The binder covers a mostly helical surface of a DUF2007 domain-containing protein from Methanomicrobiales, where exposed methionine and aromatic side chains lie beside polar and charged groups. All structures and outcomes described here are computed predictions, and none has been tested by experiment.

Target sequence: MTTTSDTVLVIATEYLGPAAITLLERQTKFHMNGLTFRDLEPSHCADLSKWVGIASAMFIEQDQAQELADKIKRVGI

Starting design, a 69-residue minibinder: ENFVLEAFRKFFKKNPEARGQIDVIFDPDEDAYILSYGGNEFEIPPNSKLDAEKISQASSIDEFIKAIR

Structure prediction before any mutation:
Amino acid sequence: MTTTSDTVLVIATEYLGPAAITLLERQTKFHMNGLTFRDLEPSHCADLSKWVGIASAMFIEQDQAQELADKIKRVGI
Amino acid sequence: ENFVLEAFRKFFKKNPEARGQIDVIFDPDEDAYILSYGGNEFEIPPNSKLDAEKISQASSIDEFIKAIR
Repeated sequence: MTTTSDTVLVIATEYLGPAAITLLERQTKFHMNGLTFRDLEPSHCADLSKWVGIASAMFIEQDQAQELADKIKRVGI
Repeated sequence: ENFVLEAFRKFFKKNPEARGQIDVIFDPDEDAYILSYGGNEFEIPPNSKLDAEKISQASSIDEFIKAIR
């Protein structure tokens, strides 16, 4: 488990609650060539932020989903 | 933004425990959200004709799933 994945999970949990880990694991697996979320590195965060922003819009308001995406993207900078 | 997506948010705001019961991705090849529940997949395209009021008023994950079938 990487420091990057821990940081992203904490951020996403703030917006999505306990369901955050399930959503994150699904996005890396489906959209990121089967990446295991626990192996997340800074270089993955831009792509992950895009997919999380799109998927989370089903659960939370669009401005909150964009805010979540932006925070995830910044983890990789 | 469409009314069906707003109805999903309303349901999940009232039923936060249900957020963990559904797998969600967006499939750009199908231009649709793919929801997975109980071994079944539900494709929700942008032109979906689902009843937004029925979805938003669902009181359980089972009612939600019936509303989107």

The binder's first helix lies against target residues Ala57 to Glu61, and its first strand runs past target Arg26, Gln27, Phe30 and His31. Target Met58 is surrounded by binder Leu5, Phe8, Phe12, Val24, Tyr33 and Leu35. Every mutation is in the binder, and each mutant is compared with the baseline, the best design up to that point.

Leu5 to Gln with Pro28 to Met is predicted to be deleterious. In the first helix, Leu5 touches target Ala57 and Met58, whereas the polar Gln keeps only Met58. Loop residue 28 meets target Trp51 as either Pro or Met. Elsewhere, binder Arg9 loses its hydrogen bond to the target Ile60 backbone, and binder Leu35 leaves target Met58. The effects of the two mutations cannot be separated.

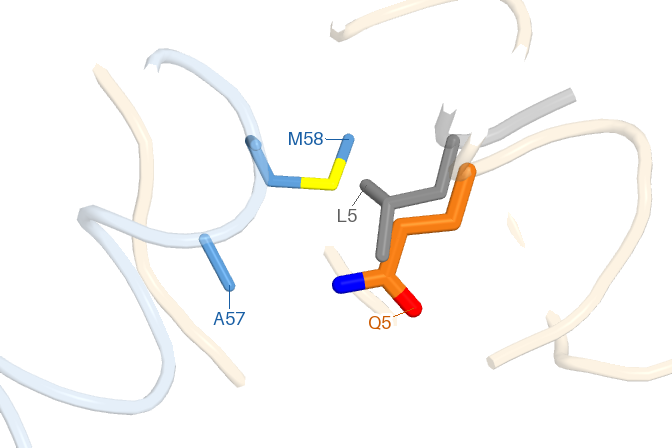
Leu5 to Gln beside target Ala57 and Met58, with the old side chain gray, the new one orange and target residues blue. Only one of the repeated predictions is pictured each time, with dashes for its possible hydrogen bonds; only those that persist from model to model count as bonds in the text.

Phe26 to His, in the first strand, is expected to hurt. Both residues lie against target Ile54 and hydrogen-bond through their backbone to target His31, so the contacts alone do not explain the result. A smaller, more polar ring may be a poorer partner for the aliphatic isoleucine.

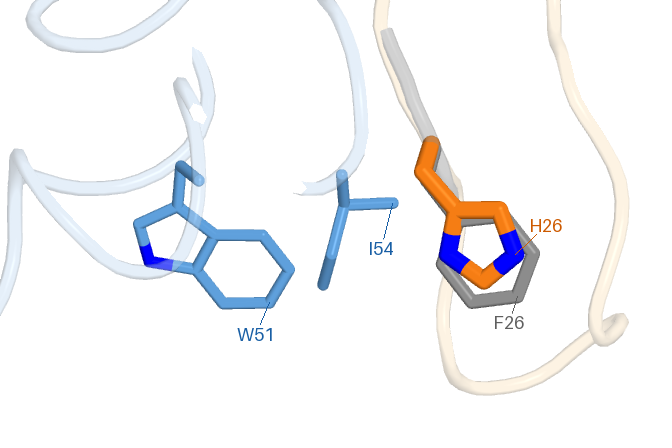
Phe26 to His, with target Trp51 and Ile54.

With Phe8 to Val, Phe12 to Met and Leu35 to Trp, predicted binding is far weaker. The original residues, from the first helix and second strand, all touch target Met58, and Phe12 also reaches target Phe59. The mutant cannot be placed reliably on the target. Reshaping several walls of the pocket around Met58 may spoil the fit even though they stay hydrophobic.

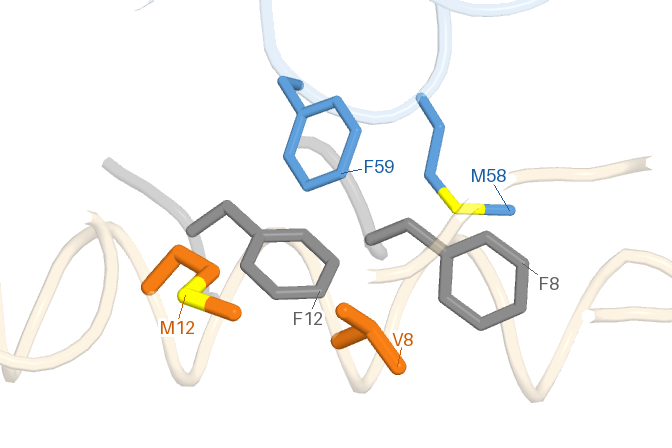
Phe12 to Met and Phe8 to Val near target Met58 and Phe59.

Ile25 to Val, in the first strand, is predicted to be neutral, and the baseline stands. Val keeps the contacts with target Arg26 and Phe30 and adds target His31, while binder Asp23 comes against Arg26. The extra carbon of Ile appears dispensable when a β-branched, nonpolar residue remains.

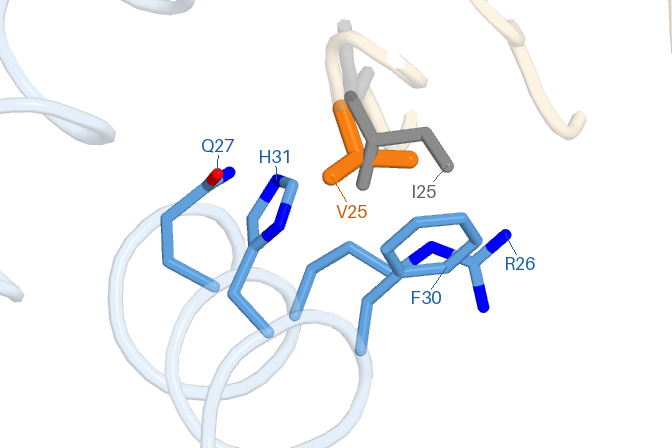
Ile25 to Val among target Arg26, Gln27, Phe30 and His31.

Arg19 to Ile, in the second helix, leaves predicted binding about the same and is not kept. Ile preserves the contact with target Phe59 and also touches target Ala19, and binder Ser36 gains a hydrogen bond to target Arg26. The positive charge seems unnecessary here, though the added contacts bring no evident gain.

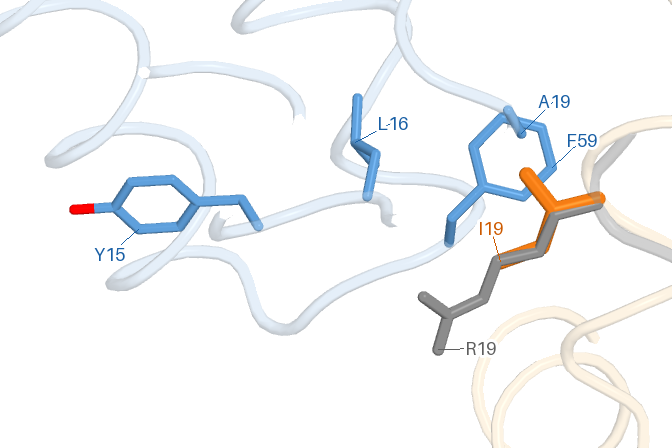
Arg19 to Ile, with target Tyr15, Leu16, Ala19 and Phe59.

Asp31 to Glu is expected to make little difference, so Asp stays. This second-strand position has no persistent contact with the target in either form, and the mutation only lengthens an acidic side chain.

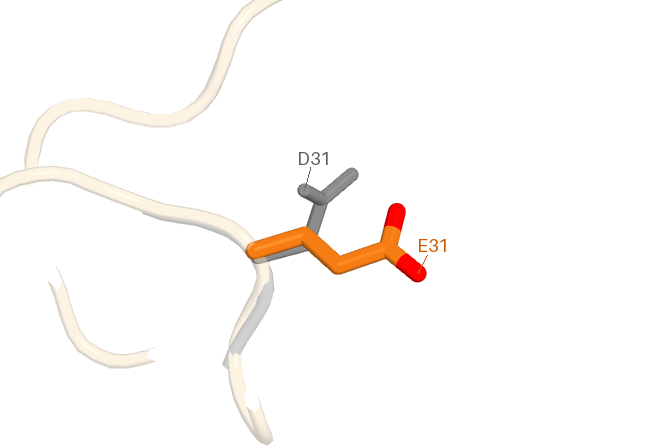
Asp31 to Glu, with no target residue near enough to draw.

The mutant combining Phe12 to Met, Val24 to Ile and Tyr33 to Lys is far less likely to bind, by the model. In the baseline, Phe12 and Val24 cover target Met58 and Phe59, and the Val24 backbone bonds to target Gln27. Tyr33, in the second strand, rests on target Ile54 and Met58 and hydrogen-bonds to the Ile54 backbone. No dependable complex emerges for the mutant. A charged Lys in this nonpolar cluster is a plausible cause, but it is not tested alone.

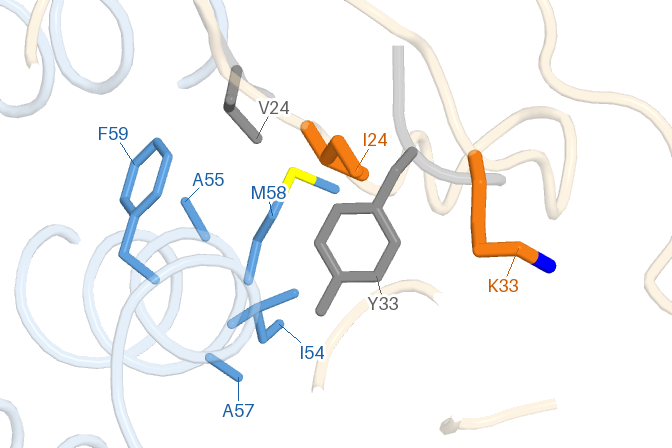
Val24 to Ile and Tyr33 to Lys, overlaid on the baseline pose, with target Ile54, Met58 and Phe59.

Phe8 to Met, Phe26 to Asn and Tyr33 to Phe are together predicted to be strongly deleterious. The mutant's position on the target is uncertain, leaving only the old contacts as a guide. It lacks the ring of Phe8 against target Met58, the ring of Phe26 against target Ile54, and the Tyr hydroxyl that can bond to the Ile54 backbone. Any of these losses may contribute.

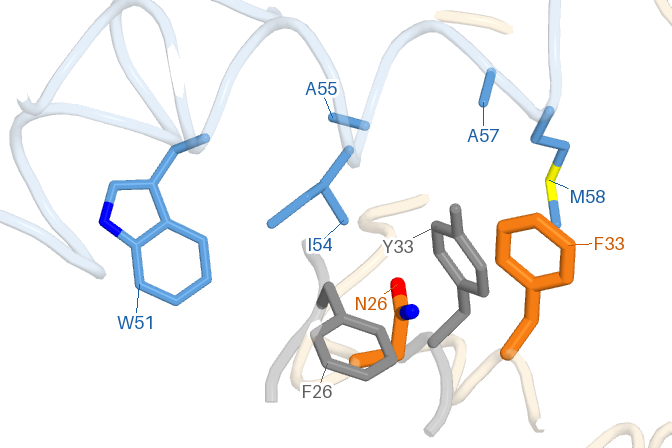
Tyr33 to Phe and Phe26 to Asn near target Trp51, Ile54 and Met58.

Changing Arg9 to Ser, Phe12 to Trp and Leu35 to Phe is expected to hurt greatly. Arg9, in the first helix, hydrogen-bonds to the backbone of target Ala57 and Ile60 and lies along target Glu61, a reach Ser is unlikely to match. The larger rings at 12 and 35 may also crowd target Met58. Both explanations are tentative because the model settles on no clear binding arrangement.

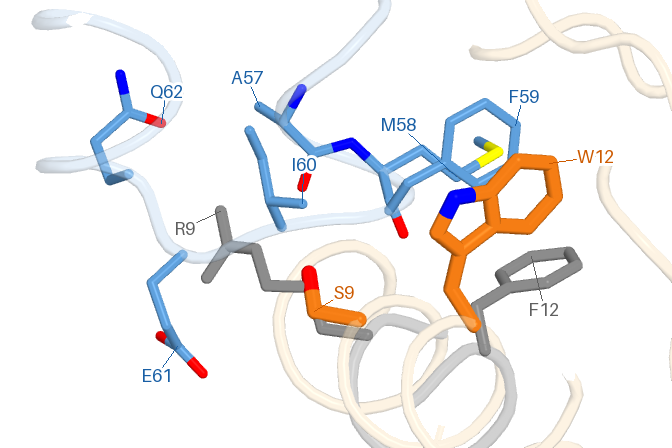
Arg9 to Ser and Phe12 to Trp, overlaid on the baseline pose, with target Ala57 through Gln62.

A mutant carrying Phe8 to Leu, Ile25 to Thr and Asp27 to Asn is predicted to bind far worse. In the baseline, Phe8 meets target Met58, Ile25 sits against target Arg26 and Phe30, and Asp27, on the same strand, only grazes Phe30. The new contacts cannot be assigned with confidence. A polar Thr may suit the face of Phe30 poorly, but no single mutation can be blamed.

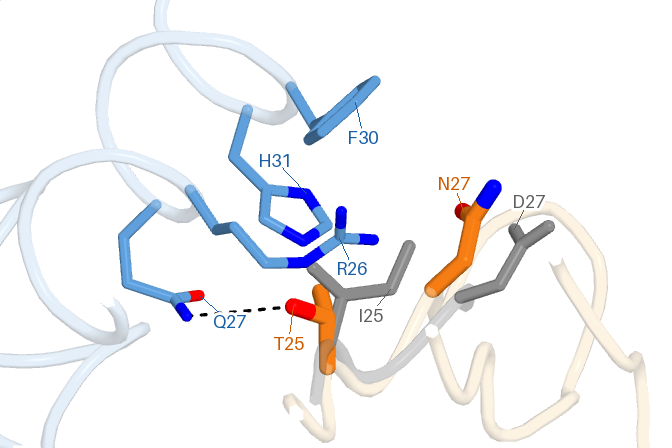
Ile25 to Thr and Asp27 to Asn beside target Arg26, Gln27, Phe30 and His31.

Phe8 to Ser is predicted to be beneficial, and this mutant becomes the baseline. Nonpolar contact with target Met58 gives way to a hydrogen bond to that residue's backbone. Binder Arg9 now also touches target Phe59, and binder Asp23 touches target Arg26. The small hydroxyl side chain may let the first helix settle more closely while satisfying a backbone polar group. Loss of the ring alone therefore seems unlikely to explain the earlier mutants involving position 8.

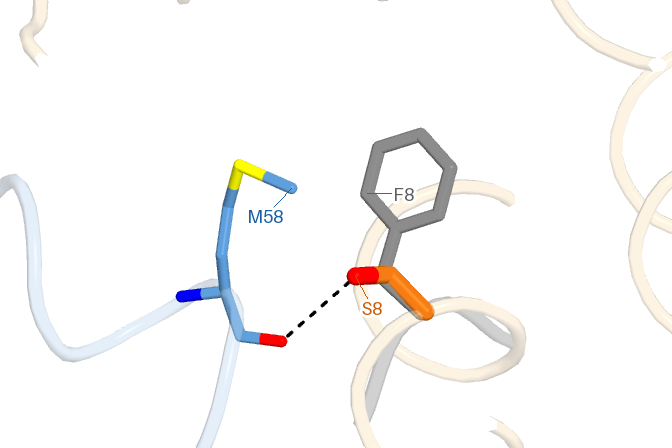
Phe8 to Ser next to target Met58.

Predicted binding is much weaker with Ser8 to Val, Arg9 to Trp and Tyr33 to Ser. Val has no hydroxyl to offer the target Met58 backbone. Trp cannot form the salt bridge that Arg9 makes with target Glu61 in this baseline, and Ser lacks the ring that covers target Ile54, Ala55 and Met58. These combined losses may be why the model finds no convincing placement.

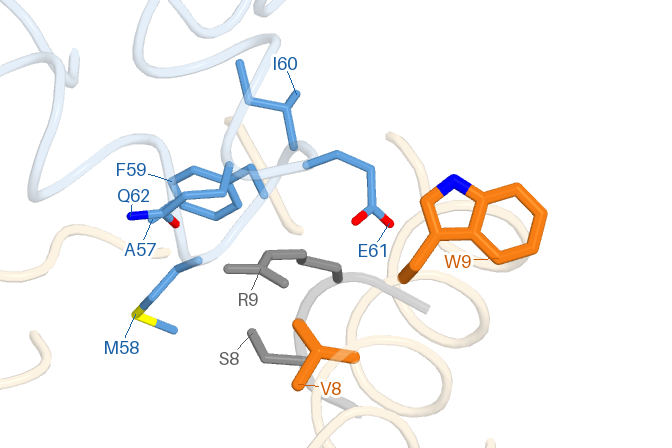
Arg9 to Trp and Ser8 to Val, overlaid on the baseline pose, with target Ala57 through Gln62.

Arg19 to Met, Ile25 to Val and Pro46 to Leu are together expected to help, and all three enter the baseline. Where Arg19 touches only target Phe59, the flexible, nonpolar Met also reaches target Leu16 and Ala19. Val25 again adds target His31, while loop residue 46 makes no lasting contact before or after. Binder Asp23 gains a salt bridge with target Arg26 and contact with target Thr22, and binder Ile34 meets target Phe30. Since Val25 alone is neutral in an earlier baseline, Met19 is a plausible contributor, but its effect is not isolated.

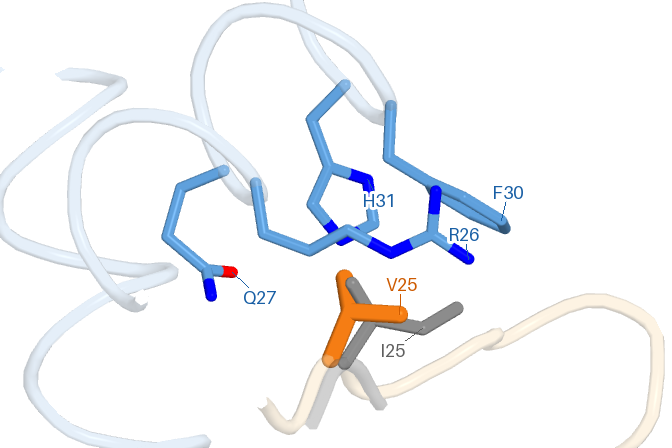
Ile25 to Val, shown with target Arg26, Gln27, Phe30 and His31.

The mutant with Glu1 to Ser and Gly20 to Leu is predicted to bind better and becomes the baseline. At the amino terminus, Glu1 only brushes target Gln62, and Ser has no regular partner. In the second helix, Leu20 reaches target Pro18 and Ala19, where Gly makes no stable contact. The added nonpolar coverage is the more apparent explanation, although the mutations are only tested together.

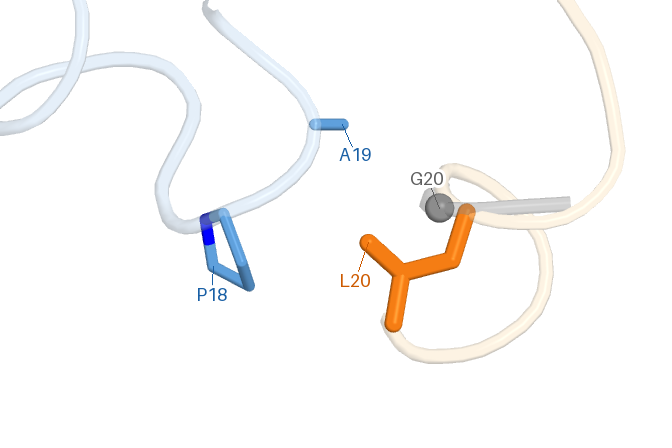
Gly20 to Leu beside target Pro18 and Ala19.

Gln21 to Leu with Asp31 to Glu is predicted to be neutral, and neither is carried forward. Position 21, in the second helix, and position 31 make no sustained target contact with either side chain, which fits the lack of effect.

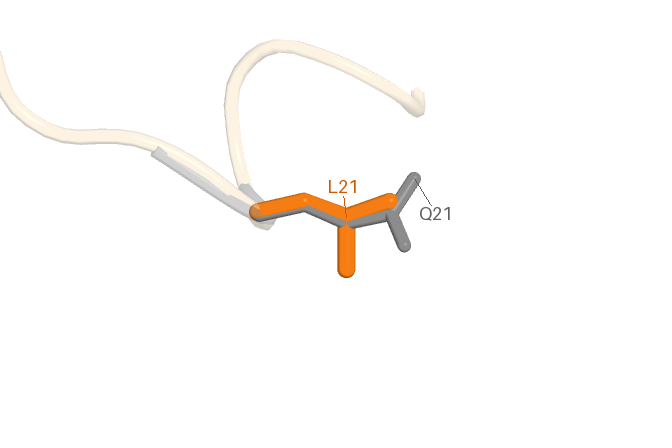
Gln21 to Leu, with no target residue within drawing range.

Met19 to Leu, Tyr33 to Trp and Phe64 to Met make the design far less likely to bind, by the model. Leu19 keeps target Phe59 but loses target Leu16 and Ala19. Trp33 lies against target Ile54, Ala55 and Met58 without the hydrogen bond to the Ile54 backbone. Position 64, in the fourth helix, gives up a marginal contact with Met58. Binder Leu35 also leaves Met58, and binder Arg9 trades packing against target Ala57 for a bond to the target Ile60 backbone. The bulky indole may distort the pocket, though all three mutations could contribute.

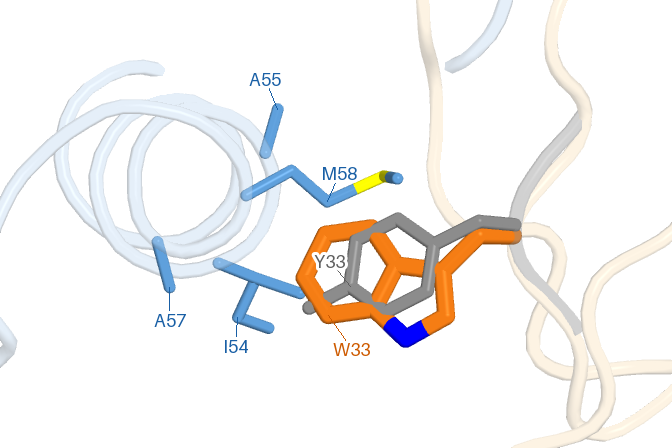
Tyr33 to Trp among target Ile54, Ala55, Ala57 and Met58.

With Val25 to Asp and Pro28 to Ile, predicted binding is weaker. Asp25 stays against target Arg26 and His31 and hydrogen-bonds to the latter, but loses target Phe30. Ile28 touches target Trp51 as Pro does. Binder Asp23 and Val24 lose target Thr22 and Ala55, respectively, and binder Arg9 shifts as in the preceding mutant. The new hydrogen bond may not repay the lost nonpolar contact, or the loop may need the rigidity of Pro.

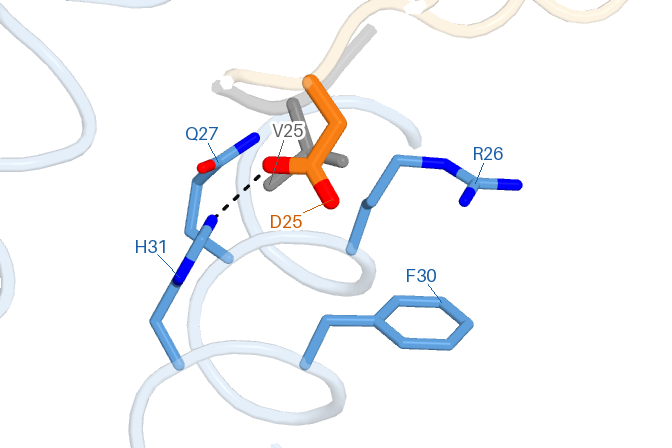
Val25 to Asp near target Arg26, Gln27, Phe30 and His31.

Gln21 to Leu on its own is expected neither to help nor to hurt, and is not kept. Neither side chain engages the target consistently, in agreement with the paired mutant above.

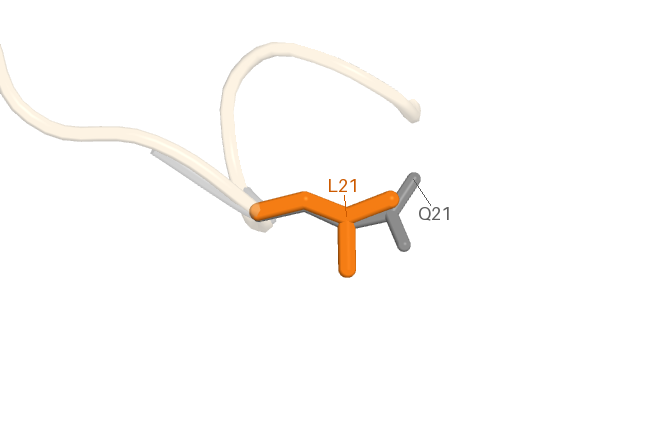
Gln21 to Leu, with no target residue close enough to show.

The best design overall carries Glu1 to Ser, Phe8 to Ser, Arg19 to Met, Gly20 to Leu, Ile25 to Val and Pro46 to Leu. It is predicted to bind far better than the starting design, and its interface is modelled with confidence.

Final sequence: SNFVLEASRKFFKKNPEAMLQIDVVFDPDEDAYILSYGGNEFEIPLNSKLDAEKISQASSIDEFIKAIR

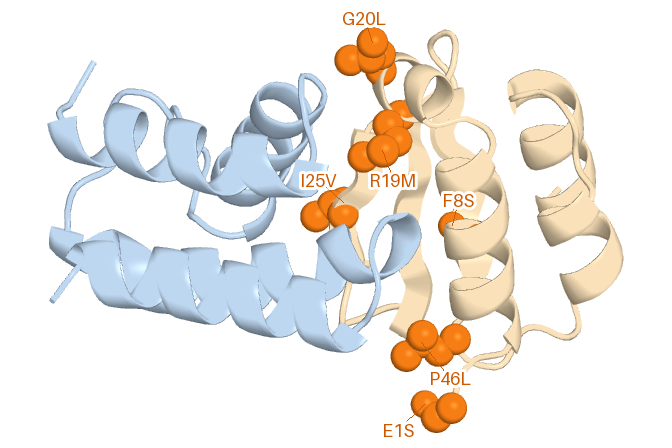
The whole final complex, with the target pale blue, the binder pale orange and the side chains that differ from the start as orange spheres.

The predictions favor a binder that encloses target Met58 and Phe59 with nonpolar side chains while hydrogen-bonding to the nearby target backbone. Binder Leu5, Phe12, Val24, Tyr33 and Leu35 supply much of the enclosure. The bonds come from a small Ser at 8, the Tyr at 33 and a long Arg at 9, which also pairs with target Glu61. Along the first strand, whose backbone bonds to target Gln27 and His31, the favored design has Asp23 opposite target Arg26, Val or Ile at 25 against target Phe30, and Phe rather than His at 26. Nonpolar Met19 and Leu20 extend the binder over target Leu16, Pro18 and Ala19.

The predictions argue against polar replacements at binder positions 5, 25 and 26, larger rings at 12, 33 and 35, and removal of Arg9, Pro28 or Tyr33. Apart from His at 26, these cautions rest on combined mutations. The changes tried at binder positions 21 and 31, off the interface, offer no predicted benefit.